The target is a DUF3168 domain-containing protein from Clostridium, and the sequence used here may cover just one domain of it.

Target sequence: MSIVIVCDELKEKIVKRIIKICREEVKEKSNKELIGLTVDYFYDGKAIDIGCTVHVFDNNNNIEEGYTKHISFTINSDASDSELLLLLRKYNKDKRFEAIEKVATEIKEYIESINWNCIVNTYEDMFIEIELYD

The site is a face of beta strands and neighbouring loops, where aromatic side chains mix with acidic ones. An 80-residue minibinder meets it with its third and fourth helices and its N-terminal loop.

Starting binder, the first lead: GPRRPEEYKGLSEEELEKIAEKAIKAASKIKKANPKASMKALYVKTPELREAHMAFEFNGNKELQDKFLKKVGEALFGNR

Predicted structure:
């Protein structure tokens, strides 16, 4: 399996989970509104840790209330994740970290391209921030 | 950029107060330039305010978080 295919599968897994987290925090029948998304992305050489901070406004009554909810997950939680990470570790350090930085950039670009109003209730000027830690 | 979530867990009340003051100062400046801005608009436009919300959530002290939220509302939209 090529490094490109491994990175594409990692991207798909991460994006799918981020979308699921947002759906769980901003339920369709609530007065909640997704204002923004901050993604923490950390690769220690063995696993990818994702922190997802969902920024939500609750529009109950006439007082807007903002809150944040942080949900984290690790790409290394099942056998299929472990196989992807093991294949990635066959490459030297520079190639692995370059590939992982590219995955983070592609996730940001993809998430920014989503029409979020088709998925959850969103604020018109929703923001997205992605931070890669090493 | 923003700190890792675990870095906020160890912050003292004084450190959190400095983060809150920075956030209110930054948001107040934007509010003065945009007097009709909603809390949502200020939140989106003010990285320091977003960091403060995250810091108080990750720190986990509910009383400090509630105090922060009240202080922000009073500073930006007045005391009612």
């Amino acid at each position: 399996m090529s490094i490109v295919i491994v990175c594409d599968e990692l991207k798909e897994k991460i994006v799918k989970r981020i979308i699921k987290i947002c759906r769980e925090e901003v339920k369709e029948k609530s007065n909640k509104e997704l204002i923004g998304l901050t993604v923490d992305y950390f690769y220690d050489g063995k696993a990818i840790d994702i922190g997802c901070t969902v920024h939500v406004f609750d529009n109950n009554n006439n007082i807007e209330e903002g809150y944040t909810k942080h949900i984290s997950f690790t790409i290394n939680s099942d056998a299929s994740d472990s196989e992807l990470l093991l294949l990635l570790r066959k490459y030297n350090k520079d190639k692995r970290f370059e590939a992982i930085e590219k995955v983070a950039t592609e996730i940001k670009e993809y998430i920014e391209s989503i029409n979020w109003n088709c998925i959850v209730n969103t604020y018109e000027d929703m923001f997205i921030e992605i931070e890669l830690y090493d | 950029g923003p700190r890792r979530p675990e870095e906020y867990k160890g912050l003292s009340e004084e450190e959190l107060e400095k983060i809150a003051e920075k956030a209110i100062k930054a948001a107040s400046k934007i509010k003065k330039a945009n007097p009709k801005a909603s809390m949502k608009a200020l939140y989106v436009k003010t990285p320091e305010l977003r960091e403060a919300h995250m810091a108080f959530e990750f720190n986990g002290n509910k009383e400090l978080q509630d105090k922060f939220l009240k202080k922000v509302g009073e500073a930006l939209f007045g005391n009612r």

All structures and outcomes here are computed predictions, and none has been tested in the laboratory.

What does Lys40→Asp do in the binder's third helix? The lysine forms a salt bridge with target Glu33 and lies against Phe57, Glu64 and Tyr123. This variant is predicted to bind far worse than the starting design, and it has no reliable pose. A short, negative side chain probably both loses the bridge and repels the nearby glutamates.

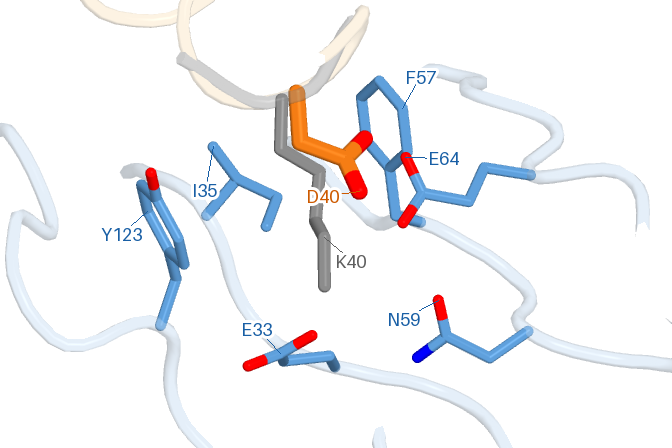
Lys40→Asp overlaid on the earlier pose, with the old side chain in gray, the new one in orange and target residues, including Glu33 and Phe57, in blue. In every panel, a dashed line is a polar contact in that particular model; some don't hold up in repeat predictions, and the text doesn't count them.

How does an uncharged replacement, Lys40→Val, fare beside target Glu33 and Phe57? It too is predicted to bind far worse, with its placement uncertain. Avoiding repulsion seems insufficient, since valine has neither lysine's reach nor its positive charge.

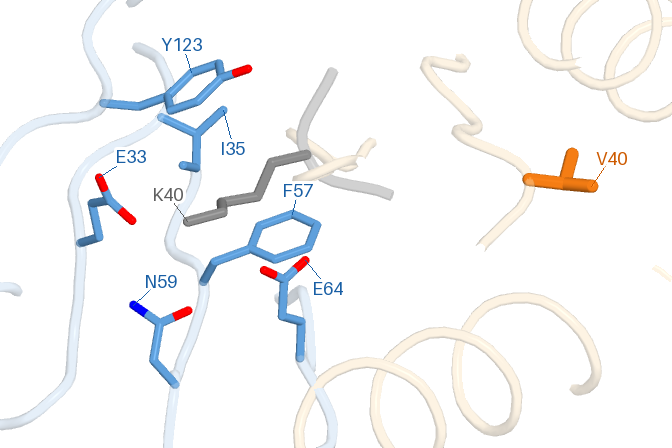
Lys40→Val overlaid on the earlier pose, near target Glu33, Phe57 and Tyr123.

What about Ala41→Leu, next along the helix? The binder's alanine only grazes target Tyr123. With leucine, the design is predicted to bind far worse and finds no convincing position. There may be too little room here for a larger side chain.

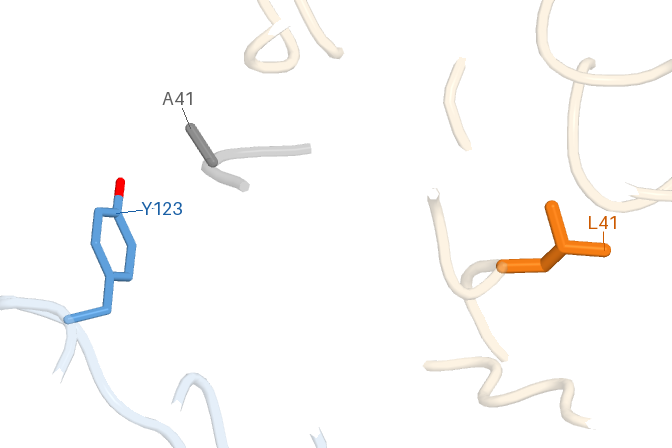
Ala41→Leu overlaid on the earlier pose, beside target Tyr123.

What happens with Arg50→Asn in the binder's fourth helix? The arginine rests on target Phe127 and forms a salt bridge with Glu129. The variant is predicted to bind far worse and cannot be placed with confidence. Asparagine probably cannot reproduce the fit of arginine's long chain and flat, charged tip.

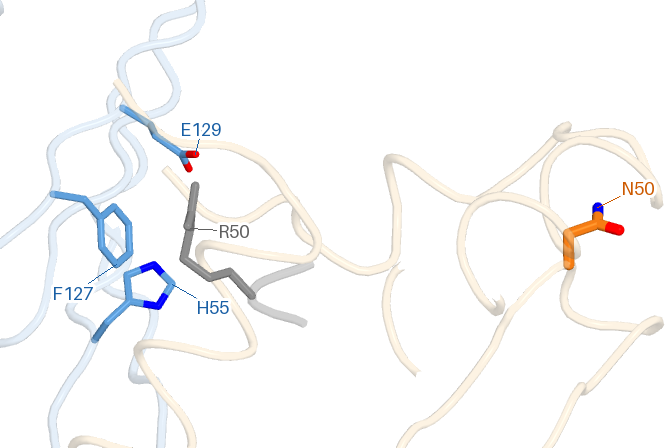
Arg50→Asn overlaid on the earlier pose, near target His55, Phe127 and Glu129.

Does Arg4→Lys matter in the binder's N-terminal loop? The arginine lies against target Phe42 and Tyr133. This variant is predicted to bind about as well as the current lead and is not kept. Lysine touches Tyr133 but not Phe42, and binder Pro2 loses its backbone hydrogen bond to Tyr133. In this setting, either long, positive side chain appears adequate.

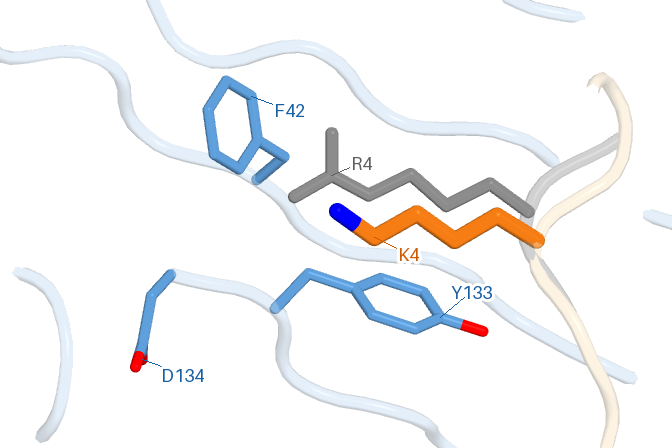
Arg4→Lys with target Phe42, Tyr133 and Asp134.

How does Met39→Ile affect the third helix, where the binder's methionine leans on target Phe57? The design is predicted to bind far worse, and no dependable pose emerges. Both residues are hydrophobic, so methionine's slender, flexible shape may be what suits this spot.

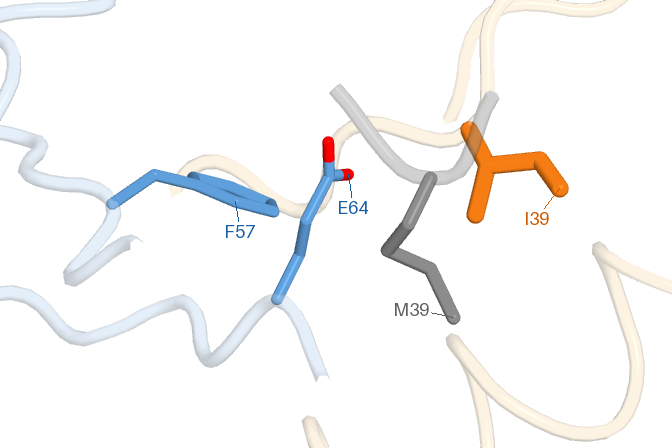
Met39→Ile overlaid on the earlier pose, near target Phe57 and Glu64.

What follows from Arg50→Pro, which replaces the binder's link to target Phe127 and Glu129? This variant is predicted to bind far worse, with no settled pose. Besides removing arginine's contacts, proline lacks the backbone amide hydrogen that helices use and may distort this one.

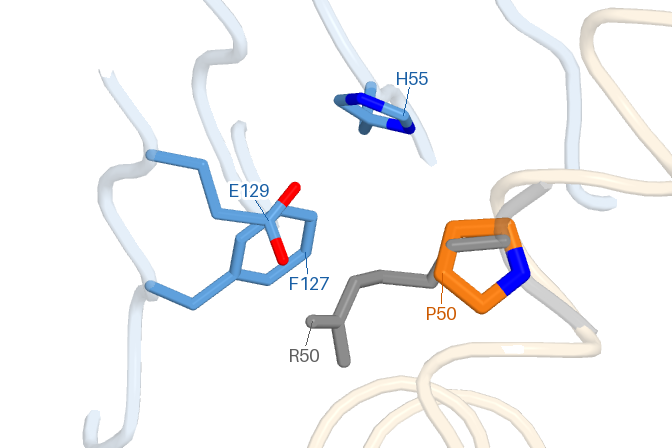
Arg50→Pro overlaid on the earlier pose, near target Phe127 and Glu129.

What does Met54→Lys do in the fourth helix? The binder's methionine sits against target Thr53 and His55. The variant is predicted to bind better and becomes the current lead. Lys54 forms a salt bridge with target Asp40, suggesting that a positive charge suits this acidic neighbourhood. Elsewhere, binder Met39 and Tyr43 gain contact with target Ile63, and binder Pro2 trades its hydrogen bond to target Tyr133 for packing, so the bridge may not act alone.

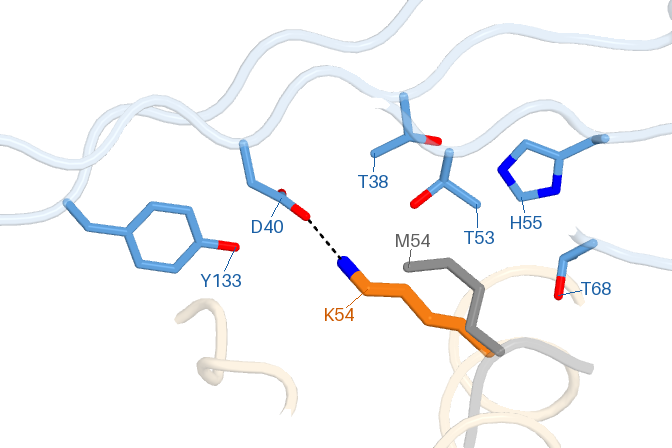
Met54→Lys with target Asp40, Thr53 and His55.

With Lys54 carried forward, how does Lys40→Tyr fare? Binder Lys40 now pairs with target Glu33, touches Ile35, Phe57, Asn61 and Tyr123, and hydrogen-bonds to the backbone of Asp58. The tyrosine variant is predicted to bind far worse, and its pose is doubtful. Like aspartate and valine, it lacks the positive tip that this position seems to need.

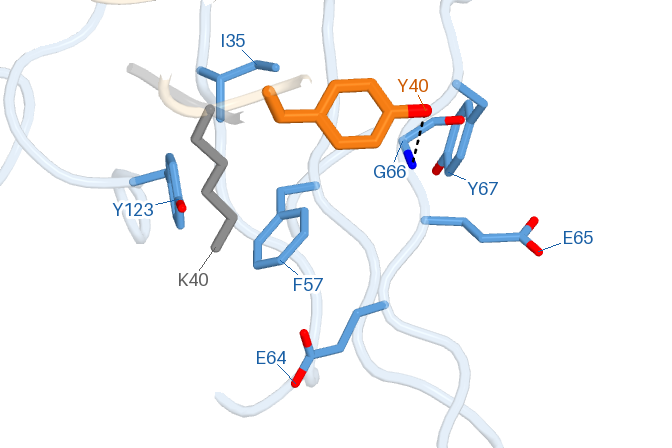
Lys40→Tyr with target Ile35, Phe57 and Tyr123.

What if Arg50→Glu reverses the binder's charge beside target Phe127 and Glu129? The result is predicted to bind far worse than the current lead, without a trustworthy pose. An attraction to Glu129 has probably become a repulsion.

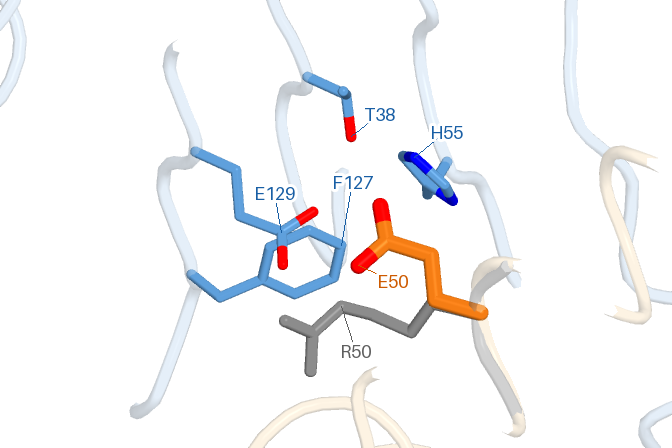
Arg50→Glu overlaid on the earlier pose, near target Phe127 and Glu129.

And if Arg50→Ala trims that same partner of target Phe127 and Glu129 to a methyl group? Again the design is predicted to bind far worse. Alanine only brushes target His55 and Phe127, the salt bridge is gone, and binder Tyr43 and Leu69 lose target Ile63. Because alanine is comfortable in helices, the missing side-chain contacts are the likely cause.

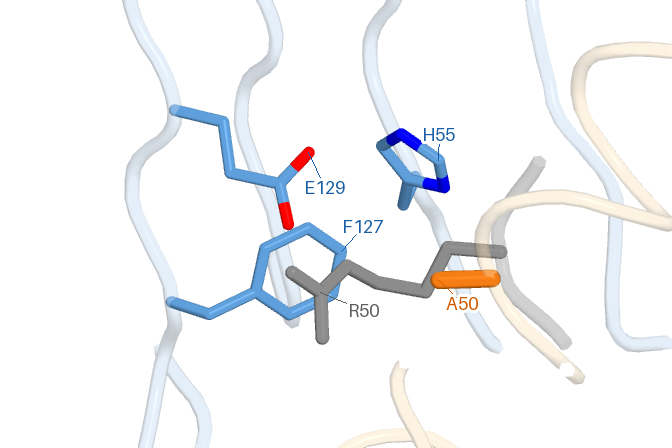
Arg50→Ala with target His55, Phe127 and Glu129.

What comes of His53→Phe in the fourth helix? The binder's histidine lies against target Tyr67 and Thr68. This variant is predicted to bind far better and becomes the current lead, carrying both Phe53 and Lys54. Phenylalanine touches the same residues, and its less polar ring may pack against them more favorably.

The pose also shifts. Binder Pro2 gains target Asp40 and Phe42, and binder Arg4 forms a salt bridge with target Asp49. Meanwhile, binder Met39 and Tyr43 leave target Ile63, and Tyr43 also leaves target Phe57. Part of the benefit may therefore arise well away from the mutation.

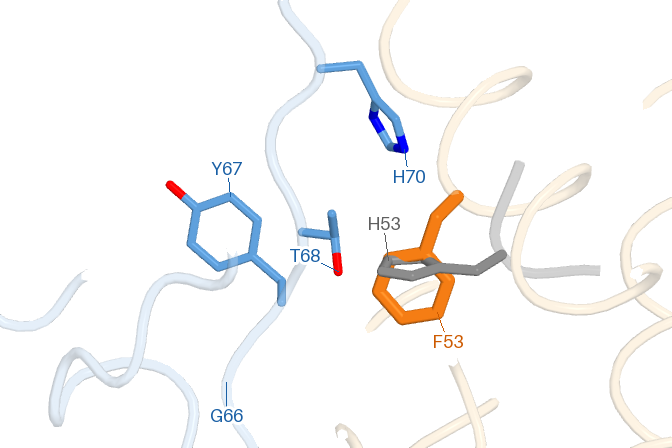
His53→Phe with target Tyr67, Thr68 and His70.

How does Arg50→Lys compare, keeping a positive charge where the binder meets target Phe127 and Glu129? It is predicted to bind far worse than the current lead. Lysine retains both the packing and the salt bridge, but the pose moves. Binder Tyr43 and Glu57 pick up target Phe57 and Thr68 respectively, while the N-terminal loop loses its newly gained contacts with target Asp40, Phe42 and Asp49. Arginine's particular geometry, beyond its charge, may help set the binder's position.

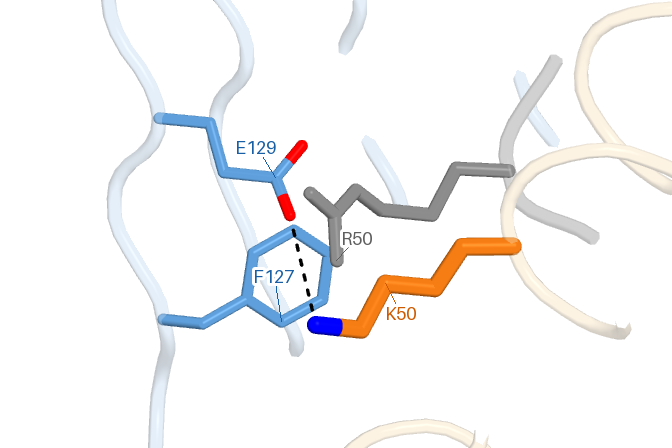
Arg50→Lys with target Phe127 and Glu129.

What is the effect of Arg3→Asn, at a binder loop residue that only skims target Phe42? The variant is predicted to bind far worse. Asparagine touches target Asp40 and hydrogen-bonds to Glu131, with a backbone hydrogen bond to His70 as well. However, binder Pro2 loses its packing against target Asp40, Phe42 and Glu131, and the new polar contacts apparently do not compensate.

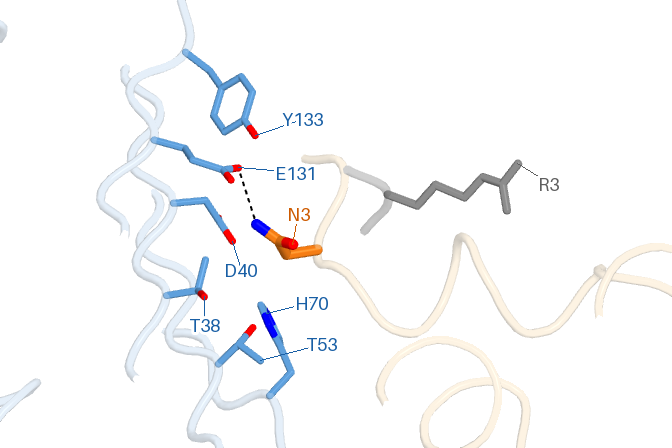
Arg3→Asn with the old binder overlaid on the new pose, near target Asp40, His70 and Glu131.

What about Tyr43→Asn in the third helix? The binder's tyrosine nestles against target Ile35, Thr68 and Phe127 and hydrogen-bonds to His55 and His70. With asparagine, the design is predicted to bind far worse and has no clear placement. Although it can form hydrogen bonds, asparagine is probably too short to reach the histidines or fill the ring's space.

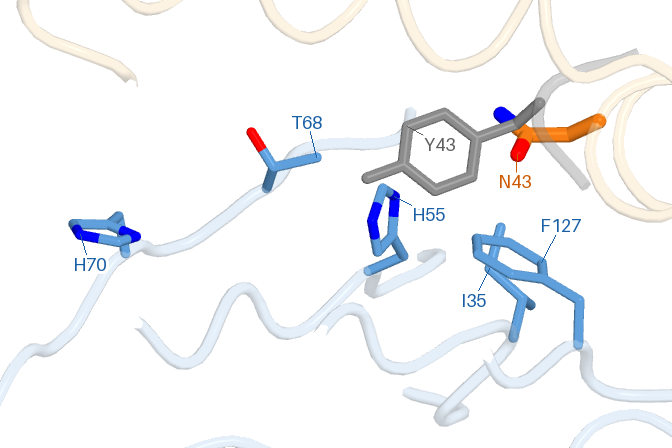
Tyr43→Asn with target Ile35, His55, His70 and Phe127.

How does the hydrophobic mutation Arg50→Leu fare at the binder's contact with target Phe127 and Glu129? This variant is predicted to bind far worse, leaving the pose unresolved. Leucine could in principle pack against an aromatic ring, but it lacks the reach and charged tip that arginine seems to supply.

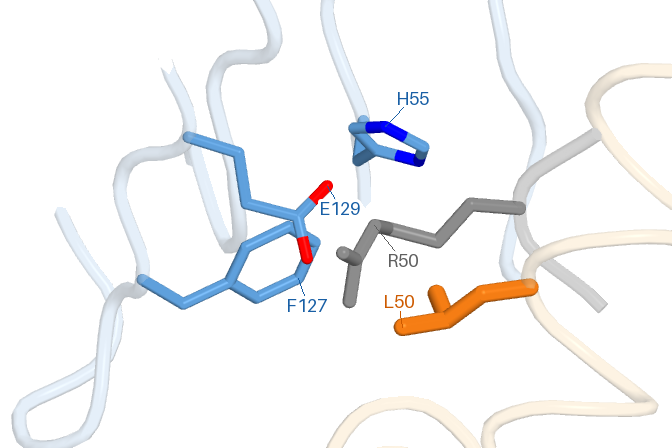
Arg50→Leu with target His55, Phe127 and Glu129.

What does Glu51→Asp do, shortening a residue of the binder's fourth helix that has no consistent target contact? The design is predicted to bind far worse. Aspartate makes no lasting contact either, yet binder Met39, Val44 and Glu57 lose target Glu65, Ile35 and Lys69 respectively. Local contacts do not explain this, though aspartate's weaker preference for helices might contribute.

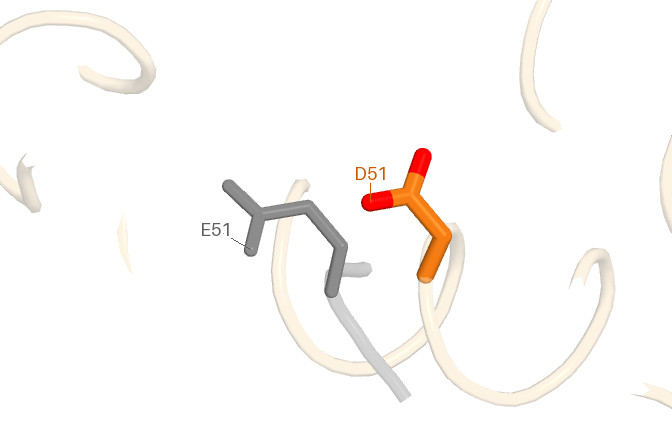
Glu51→Asp, with no target residue close enough to be drawn.

What happens with Arg4→Leu? In the current lead, this loop arginine touches target Phe42 and forms a salt bridge with Asp49. The leucine variant is predicted to bind far worse. It scarcely reaches Phe42, and binder Pro2, Met39 and Lys40 lose packing against target Phe42, Glu65 and Glu33 respectively. A long, positive side chain probably helps hold the loop, consistent with lysine being tolerated in the starting design.

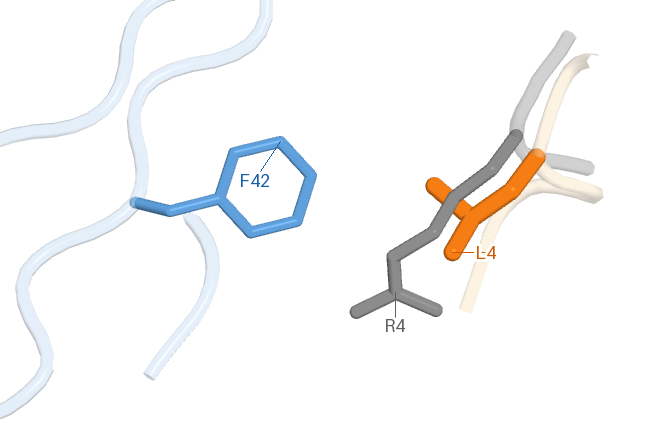
Arg4→Leu with the old binder overlaid on the new pose, beside target Phe42.

How does Met39→Tyr fare, where the binder's methionine now touches target Phe57 and Glu65? It is predicted to bind far worse. Tyrosine keeps only Phe57, and the pose shifts. Binder Lys54 regains a salt bridge with target Asp40 that the current lead lacks, but binder Pro2 loses target Asp40 and Phe42, and binder Arg4 loses target Asp49. As with isoleucine, a less adaptable shape may fit poorly here.

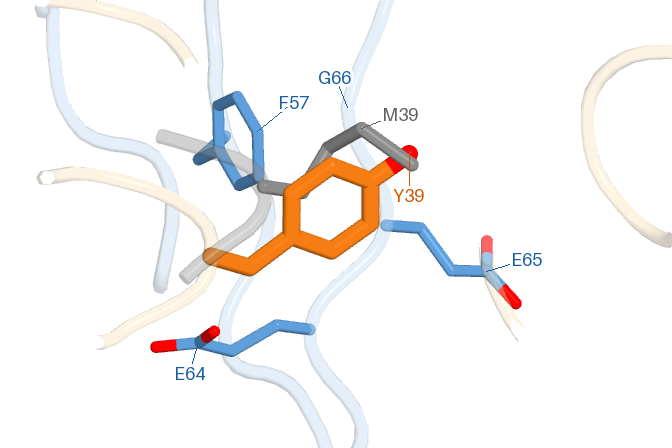
Met39→Tyr with target Phe57, Glu64 and Glu65.

Which design comes out best overall? It is the one carrying His53→Phe and Met54→Lys, which is predicted to bind far better than the starting binder and has a confidently modelled interface.

Final binder: GPRRPEEYKGLSEEELEKIAEKAIKAASKIKKANPKASMKALYVKTPELREAFKAFEFNGNKELQDKFLKKVGEALFGNR

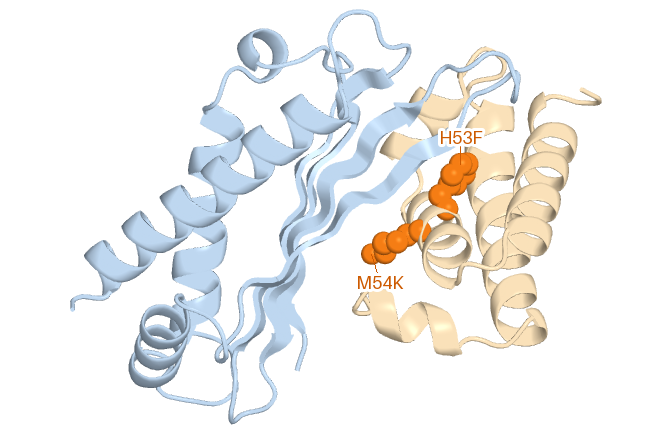
The whole final complex, with the target in pale blue, the binder in pale orange and the mutated side chains, Phe53 and Lys54, as orange spheres.

What does this target want from a binder? The predictions favor long, positive side chains that pair with an acidic residue while resting against an aromatic one. Binder Lys40 does this at target Glu33 and Phe57, binder Arg50 at target Glu129 and Phe127, and binder Arg4 at target Asp49 and Phe42. At position 50 they favor arginine over every replacement tried, even lysine. They also prefer lysine to methionine at binder position 54, although in the final pose it lies against target His70 instead of bridging to Asp40.

For packing, the predictions favor a binder with flexible Met39 against target Phe57, a nonpolar Phe53 ring against target Tyr67 and Thr68, and Tyr43, whose ring covers target Ile35 and Phe127 while it hydrogen-bonds to His55 and His70. They argue against removing or reversing the key positive charges, adding bulk at binder Ala41, and assuming that a residue without target contacts, such as binder Glu51, is free to change. They also disfavor mutations that pull binder Pro2 away from target Phe42, even when new hydrogen bonds or salt bridges appear in exchange.